Fitting a minibinder to an SCP2 domain

The target, an SCP2 domain-containing protein from Actinomycetes, poses a problem of mixed chemistry. Its site sets oily side chains beside acidic and basic ones, so a binder has to cover nonpolar surface while accommodating charges that are costly to take out of water. Here a 67-residue minibinder with two helices is varied against that site. All effects on binding are estimated from modeled structures, and none has been tested in an experiment.

The target sequence is: MASLEQCRAAAEQLAARLRGDPATDKEPPDPDLIAAARVDRTLSCRLTDLGGFLSARLRDGALENITARAGEPPNPRADIRLAMTGDDLLRLADGSLALAAAMASGRVRVNASFKDLLRLRTLL

The starting binder is: MTVEEIEEDGEEFLEFARELLSKLVRRHKEDPSERTRRNVANAIVDIGVVTLIFKRRMPEQEAKENN

Modelled complex:
């Protein structure tokens, strides 16, 4: 069972991969993907087995201001709202779980506009 | 969200998806590599998943509005 801090660290790992940090083995996204992800959206991710949630901001193709807190996400609700187990977040971060498959199976639930669903997928 | 709002969201998504896929296919033709191949393949899967979510939500909302 993952901890809330492990989940926060996993989200930071995803953010680093998106930025193309030299410490990662990922190339920067294609410029057209970056342009497509250039929106300003708030995100929340309920960690269904931990009684906590992550918050972040998607801006300029980057995932910023990642925080982890106990309890439920506050009002007003985030633009993009996810729900998954902490372990599945860790699997997304390390690449062992493909987001598309997780969304199709219902392991990861996402509430957002259909365009924003596709944008989020380009990040993860 | 109303049926009309879901339909508009779906239309905007399809337009966005078509443009994205066209761009990625063009990039792969210009630079035939594993990276650009995976970009096309992943986009196809992702578009399919979002399309399935759209197709699931539309009947559910129509049922609500017809009751």
């Amino acid at each position: 069972m993952a901890s809330l801090e492990q989940c926060r660290a996993a989200a930071e790992q995803l953010a680093a991969r998106l930025r193309g940090d030299p410490a990662t083995d990922k190339e920067p996204p294609d410029p057209d993907l970056i342009a497509a992800a250039r929106v300003d959206r708030t995100l929340s991710c309920r960690l269904t087995d931990l009684g906590g949630f992550l918050s972040a901001r998607l801006r300029d193709g980057a995932l910023e201001n990642i925080t982890a807190r106990a309890g439920e996400p506050p009002n007003p609700r985030a633009d993009i709202r996810l729900a998954m187990t902490g372990d599945d977040l860790l699997r997304l971060a390390d690449g062992s779980l493909a987001l598309a498959a997780a969304m199709a199976s219902g392991r990861v639930r996402v509430n957002a506009s259909f365009k924003d669903l596709l944008r989020l997928r380009t990040l993860l | 969200m109303t049926v009309e709002e879901i339909e508009e969201d779906g239309e905007e998504f399809l337009e966005f998806a078509r443009e994205l896929l066209s761009k990625l296919v063009r990039r792969h033709k210009e630079d035939p590599s594993e990276r650009t191949r995976r970009n096309v393949a992943n986009a196809i899967v992702d578009i399919g998943v979002v399309t399935l979510i759209f197709k699931r939500r539309m009947p559910e909302q129509e049922a609500k509005e017809n009751n």

Each variant is built on the best design so far, called the reference, and is compared with it. Substitutions always refer to the binder.

How does G10F/D46S look for binding? Promising: predicted binding improves. On the binder's first helix, G10 hardly reaches target F114, whereas the new phenylalanine rests against it. On the second helix, serine replaces an aspartate's salt bridge to target R121 with a hydrogen bond. The added aromatic contact may outweigh the lost charge pair, but the two effects cannot be separated. Both substitutions enter the reference.

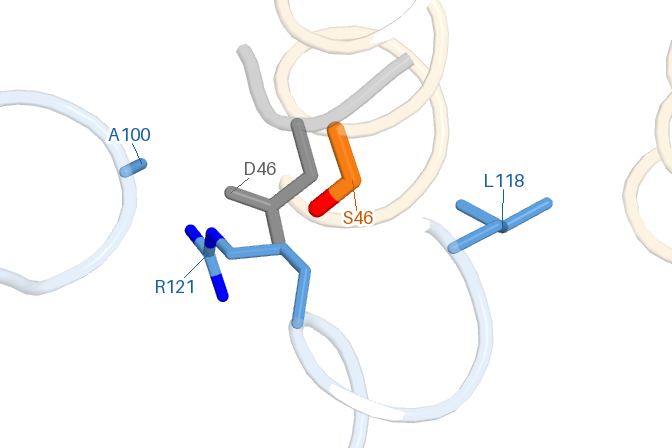
D46S beside target A100, L118 and R121, with the old side chain in gray, the new one in orange and target residues in blue. In every panel, a dashed line is a polar contact in that particular model; some don't hold up in repeat predictions, and the text doesn't count them.

In what direction, if any, would F13I/R35K move binding? Sharply downward, by prediction. In the reference, binder F13 lies against target F114, K115 and L118, and binder R35 forms a salt bridge with target D30. The variant cannot be placed reliably on the target, so its new contacts are unknown. Losing the aromatic ring is a plausible cause, though the lysine may contribute.

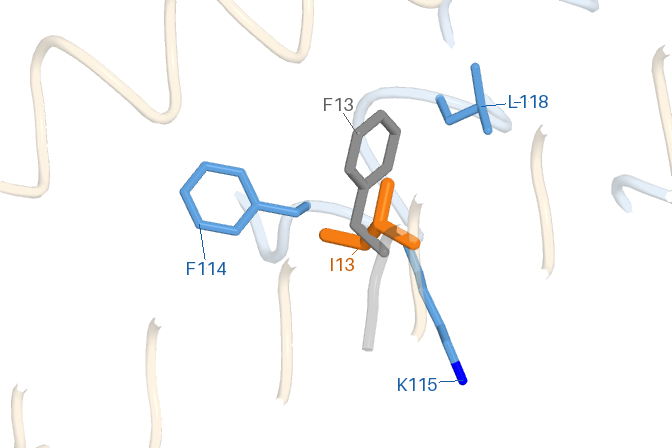
F13I with target F114, K115 and L118.

Might R57E be expected to bind more poorly? Yes, poorer binding is expected. Binder R57, on the second helix, hydrogen bonds to the backbone of target V110 and leans on target F114. Glutamate only grazes F114. It is shorter and cannot donate a hydrogen bond to a backbone carbonyl, which probably explains the loss.

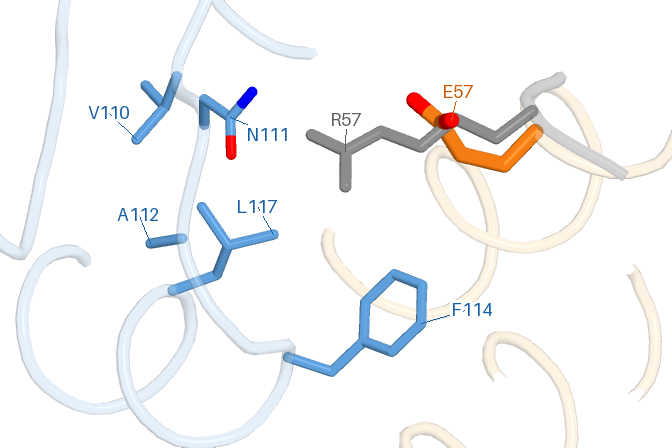
R57E near target V110, A112 and F114.

Does F13W/F16D/F54I outperform the reference? No, it is predicted to underperform badly. Binder W13 touches target L118 and bonds to its backbone, but gives up target F114 and K115. Binder F16 covers target K115, L118 and R119, while aspartate there finds no lasting partner. Binder I54 retains target F114 and adds L118. The whole binder shifts, gaining contacts with target E27, D30 and L33 as its own D9 loses target S113 and F114. The original rings may help seat the binder, but no single substitution can be blamed.

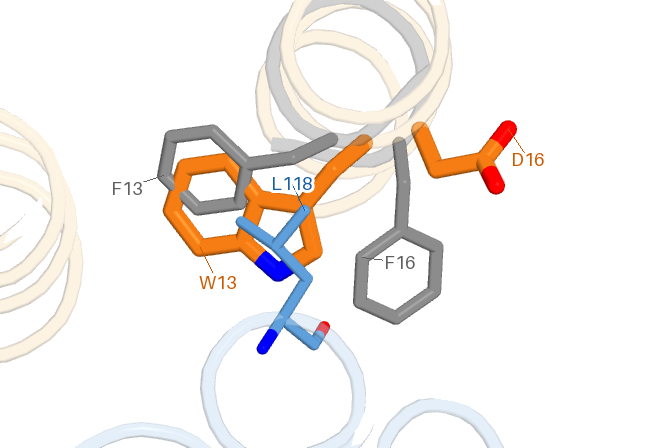
F13W and F16D near target L118, with the old binder laid onto the new pose.

Does F16Y/F54S leave affinity intact? No, predicted affinity drops. Tyrosine keeps the contacts of binder F16 and adds a hydrogen bond to the backbone of target A36. Serine, like binder F54 before it, touches target F114, and binder R56 and R57 gain bonds to the target backbone. These contacts do not explain the decline, although serine presumably buries much less of F114 than a ring does.

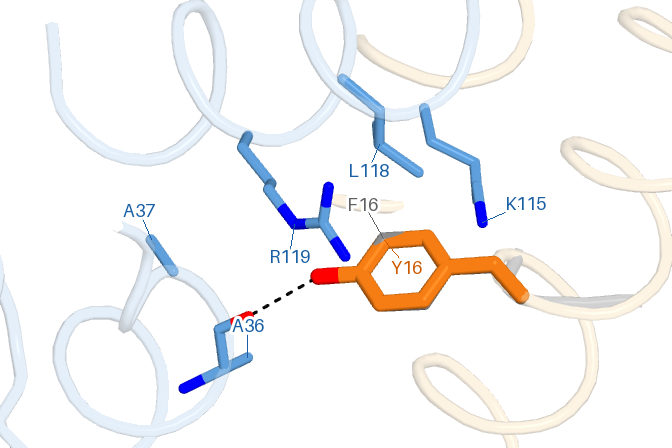
F16Y among target A36, K115, L118 and R119.

Following F13L, how does the binder compare with the reference? It binds worse in the model. Leucine reaches the same target residues as phenylalanine: F114, K115 and L118. Since this substitution stands alone, it suggests that being hydrophobic is not enough at binder position 13, where a broad, flat ring probably fits more closely.

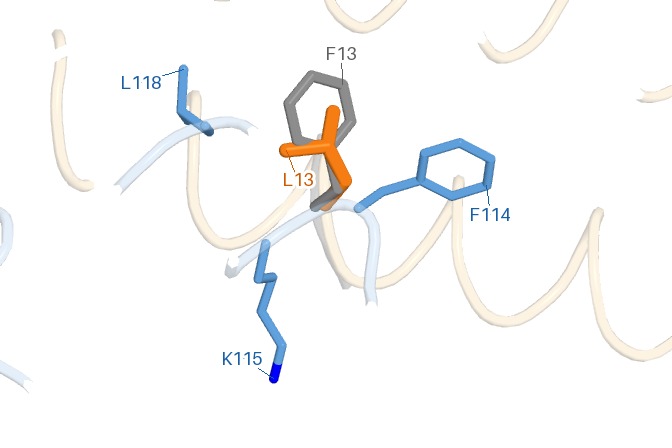
F13L against target F114, K115 and L118.

How does E12D/D31N/S46F look for binding? Very poor: predicted binding deteriorates greatly. Shortening binder E12 breaks its salt bridge to target K115, while binder loop position 31 makes no lasting contact either way. Binder F46 trades serine's hydrogen bond for broad contact with target L99, A100, M103, L117, L118 and R121. Binder R35 gains target E27, but binder I47 and V50 lose target L118, and binder I53 loses target L117. The rigid ring may prop its neighbors away, though the broken salt bridge could also matter.

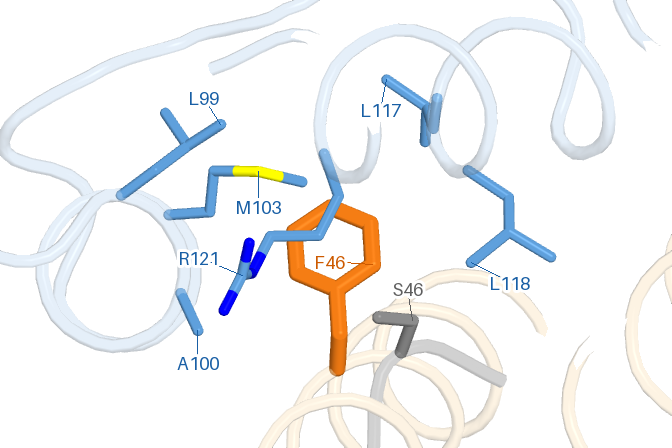
S46F among target L99, A100, M103, L117, L118 and R121.

Which way, if any, would P59A move binding? Upward, according to the prediction. Neither residue holds a contact with the target, but nearby binder R57 gains a hydrogen bond to the backbone of target A112. Proline disrupts helical hydrogen bonding, so alanine may steady the second helix and position that arginine better. P59A is carried forward.

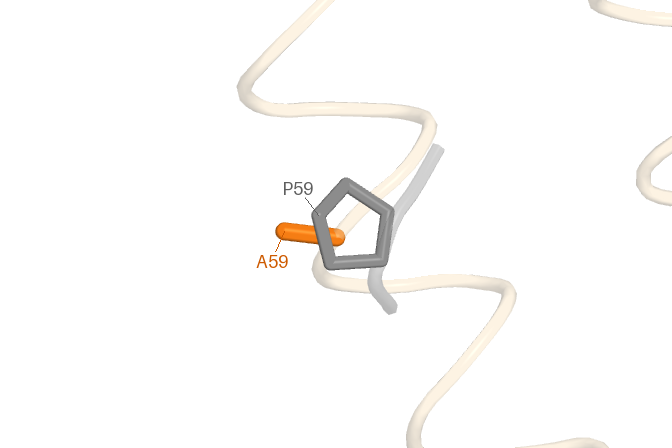
P59A, with no target residue close enough to be drawn.

Might E7L/E62M be expected to weaken binding? No, predicted binding is similar. Binder positions 7 and 62, one on each helix, have no persistent target contact before or after. The added hydrophobic surface apparently has nothing to cover, and the reference stays as it is.

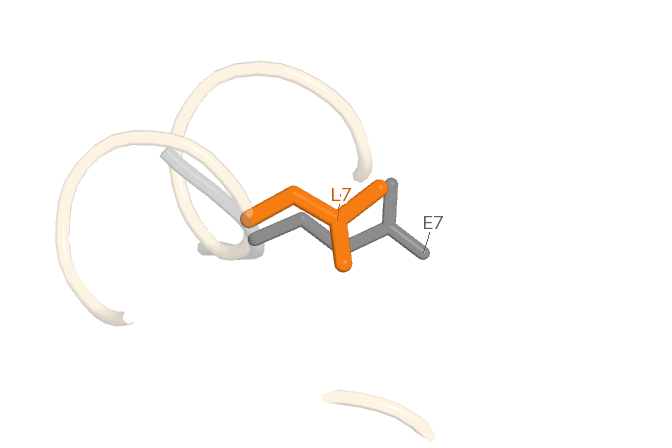
E7L, with no target residue near enough to show.

Does E12Y/R27H outperform the reference at binding? No, it is computed to underperform. Binder E12 only brushes target K115 in the current reference, and tyrosine makes fuller contact. Farther along the first helix, however, histidine gives up binder R27's salt bridge to target D32 and scarcely reaches it. A shorter, mostly neutral side chain is probably a poor partner for that acid, though the tyrosine's role is not isolated.

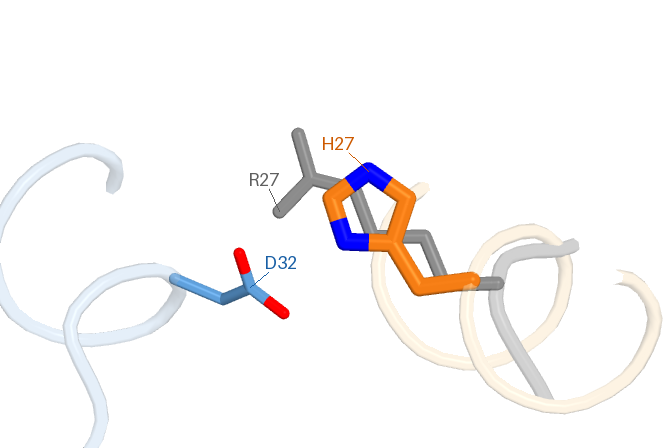
R27H beside target D32.

Does R38K/R56H leave affinity intact? No, modeled affinity falls. Binder R38 forms a salt bridge with target E27, and binder R56 bonds to the backbone of target A104. Neither replacement stays in touch with the target, and binder V49 also loses target M103. Lysine preserves the charge, so arginine's reach and shape may be what sustain the bridge. Either substitution could account for the drop.

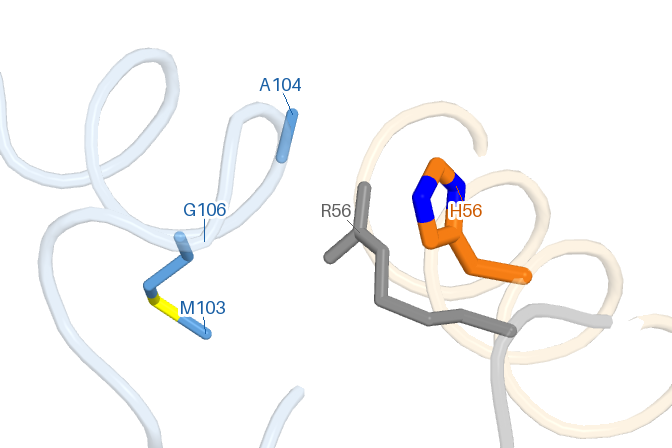
R56H near target M103, A104 and G106.

Following S46E/R56M, how does the binder compare? It is predicted to bind far worse than the reference. Binder E46 touches target R121 but forms no salt bridge to replace serine's hydrogen bond. Methionine cannot reproduce binder R56's bond to the backbone of target A104, and binder V49 again loses target M103. An unpaired carboxylate beside nonpolar surface may add to those costs.

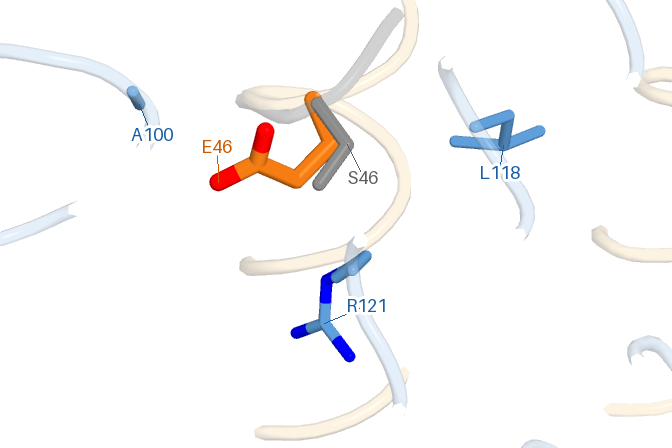
S46E with target A100, L118 and R121.

How does F10I/L24F look for binding? Poor: computed binding deteriorates. Isoleucine still meets target F114, and binder F24 adds target D32 to leucine's contact with target L33. Elsewhere, binder N39 loses target D30 and binder S46 loses its hydrogen bond to target R121. Thinner coverage of F114, or extra bulk nudging the binder aside, could be responsible.

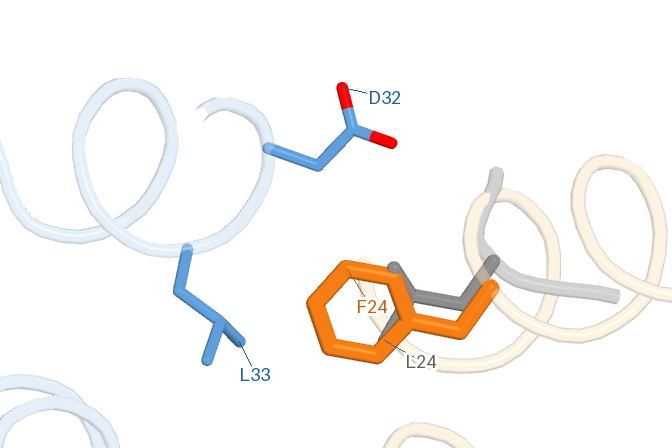
L24F beside target D32 and L33.

In what direction, if any, would A43L/A63K move binding? Upward, in the model. Binder A43 has no stable target contact, but leucine extends from the second helix to target L118. Binder position 63 stays out of contact. Binder L20 gains target D32 and A36, while contacts around target D30 reshuffle, with some polar ones lost. The new leucine pairing is the likelier cause, though it is not tested alone. Both substitutions are kept.

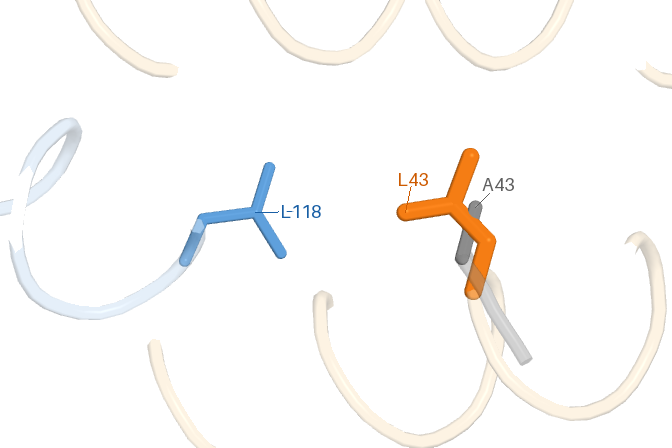
A43L with target L118.

Might F16Y/R57H be expected to bind more poorly? Yes, much poorer binding is expected. Tyrosine again bonds to the backbone of target A36, but now loses target R119. Histidine stays against target F114 without binder R57's bonds to the backbone of target V110 and A112. Binder R27 also loses target D30, and binder S46 its bond to target R121. Together with R57E, this points to the arginine's importance, although tyrosine may share the blame.

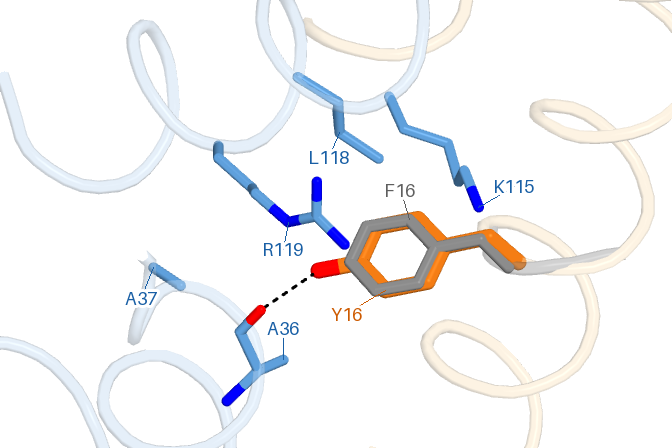
F16Y near target A36, K115, L118 and R119.

Does S46M/R56N/E62A outperform the reference? Yes, it is predicted to bind better. Methionine exchanges serine's hydrogen bond to target R121 for contact with target L99, A100, M103 and L118. Binder I47, V49 and N39 gain target L118, A100 and D30, respectively, while binder R27, V50 and L52 give up some contact. Asparagine drops binder R56's bonds to the backbone of target M103 and A104, and binder position 62 remains uninvolved. Flexible methionine may fit this oily patch more easily than phenylalanine, but the gain belongs to the three substitutions together, and all are kept.

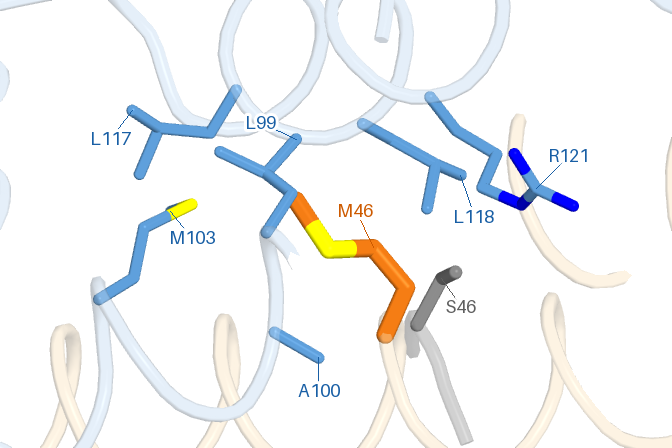
S46M among target L99, A100, M103, L117, L118 and R121.

This variant is the best overall, differing from the start by G10F/A43L/D46M/R56N/P59A/E62A/A63K. It is predicted to bind far better than the starting design, and its interface is modeled with confidence.

Its sequence is: MTVEEIEEDFEEFLEFARELLSKLVRRHKEDPSERTRRNVANLIVMIGVVTLIFKNRMAEQAKKENN

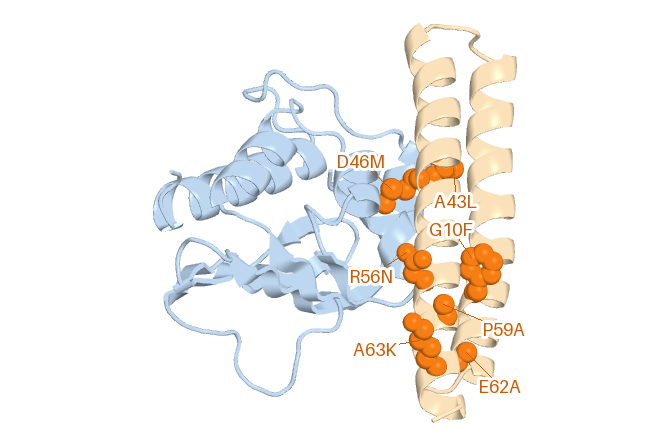
The final complex, with the target in pale blue, the binder in pale orange and side chains that differ from the start as orange spheres.

The predictions favor a binder that surrounds target F114 and L118 with hydrophobic side chains: phenylalanines at binder positions 10, 13, 16 and 54, supported by aliphatic residues at 43, 47 and 50. The evidence for a ring is clearest at 13. At binder position 46, the best design offers flexible methionine to target L99, A100 and M103. Around this core, the models favor arginine at binder position 57 for the backbone of target V110 and A112, helix-friendly alanine at 59, and probably arginine at 27 for target D30 and D32.

They argue against shrinking the core phenylalanines, replacing those two arginines or keeping proline at binder position 59. Phenylalanine and glutamate at 46 also look best avoided, though each appears only alongside other substitutions, and hydrophobic residues placed away from the interface bring no predicted gain.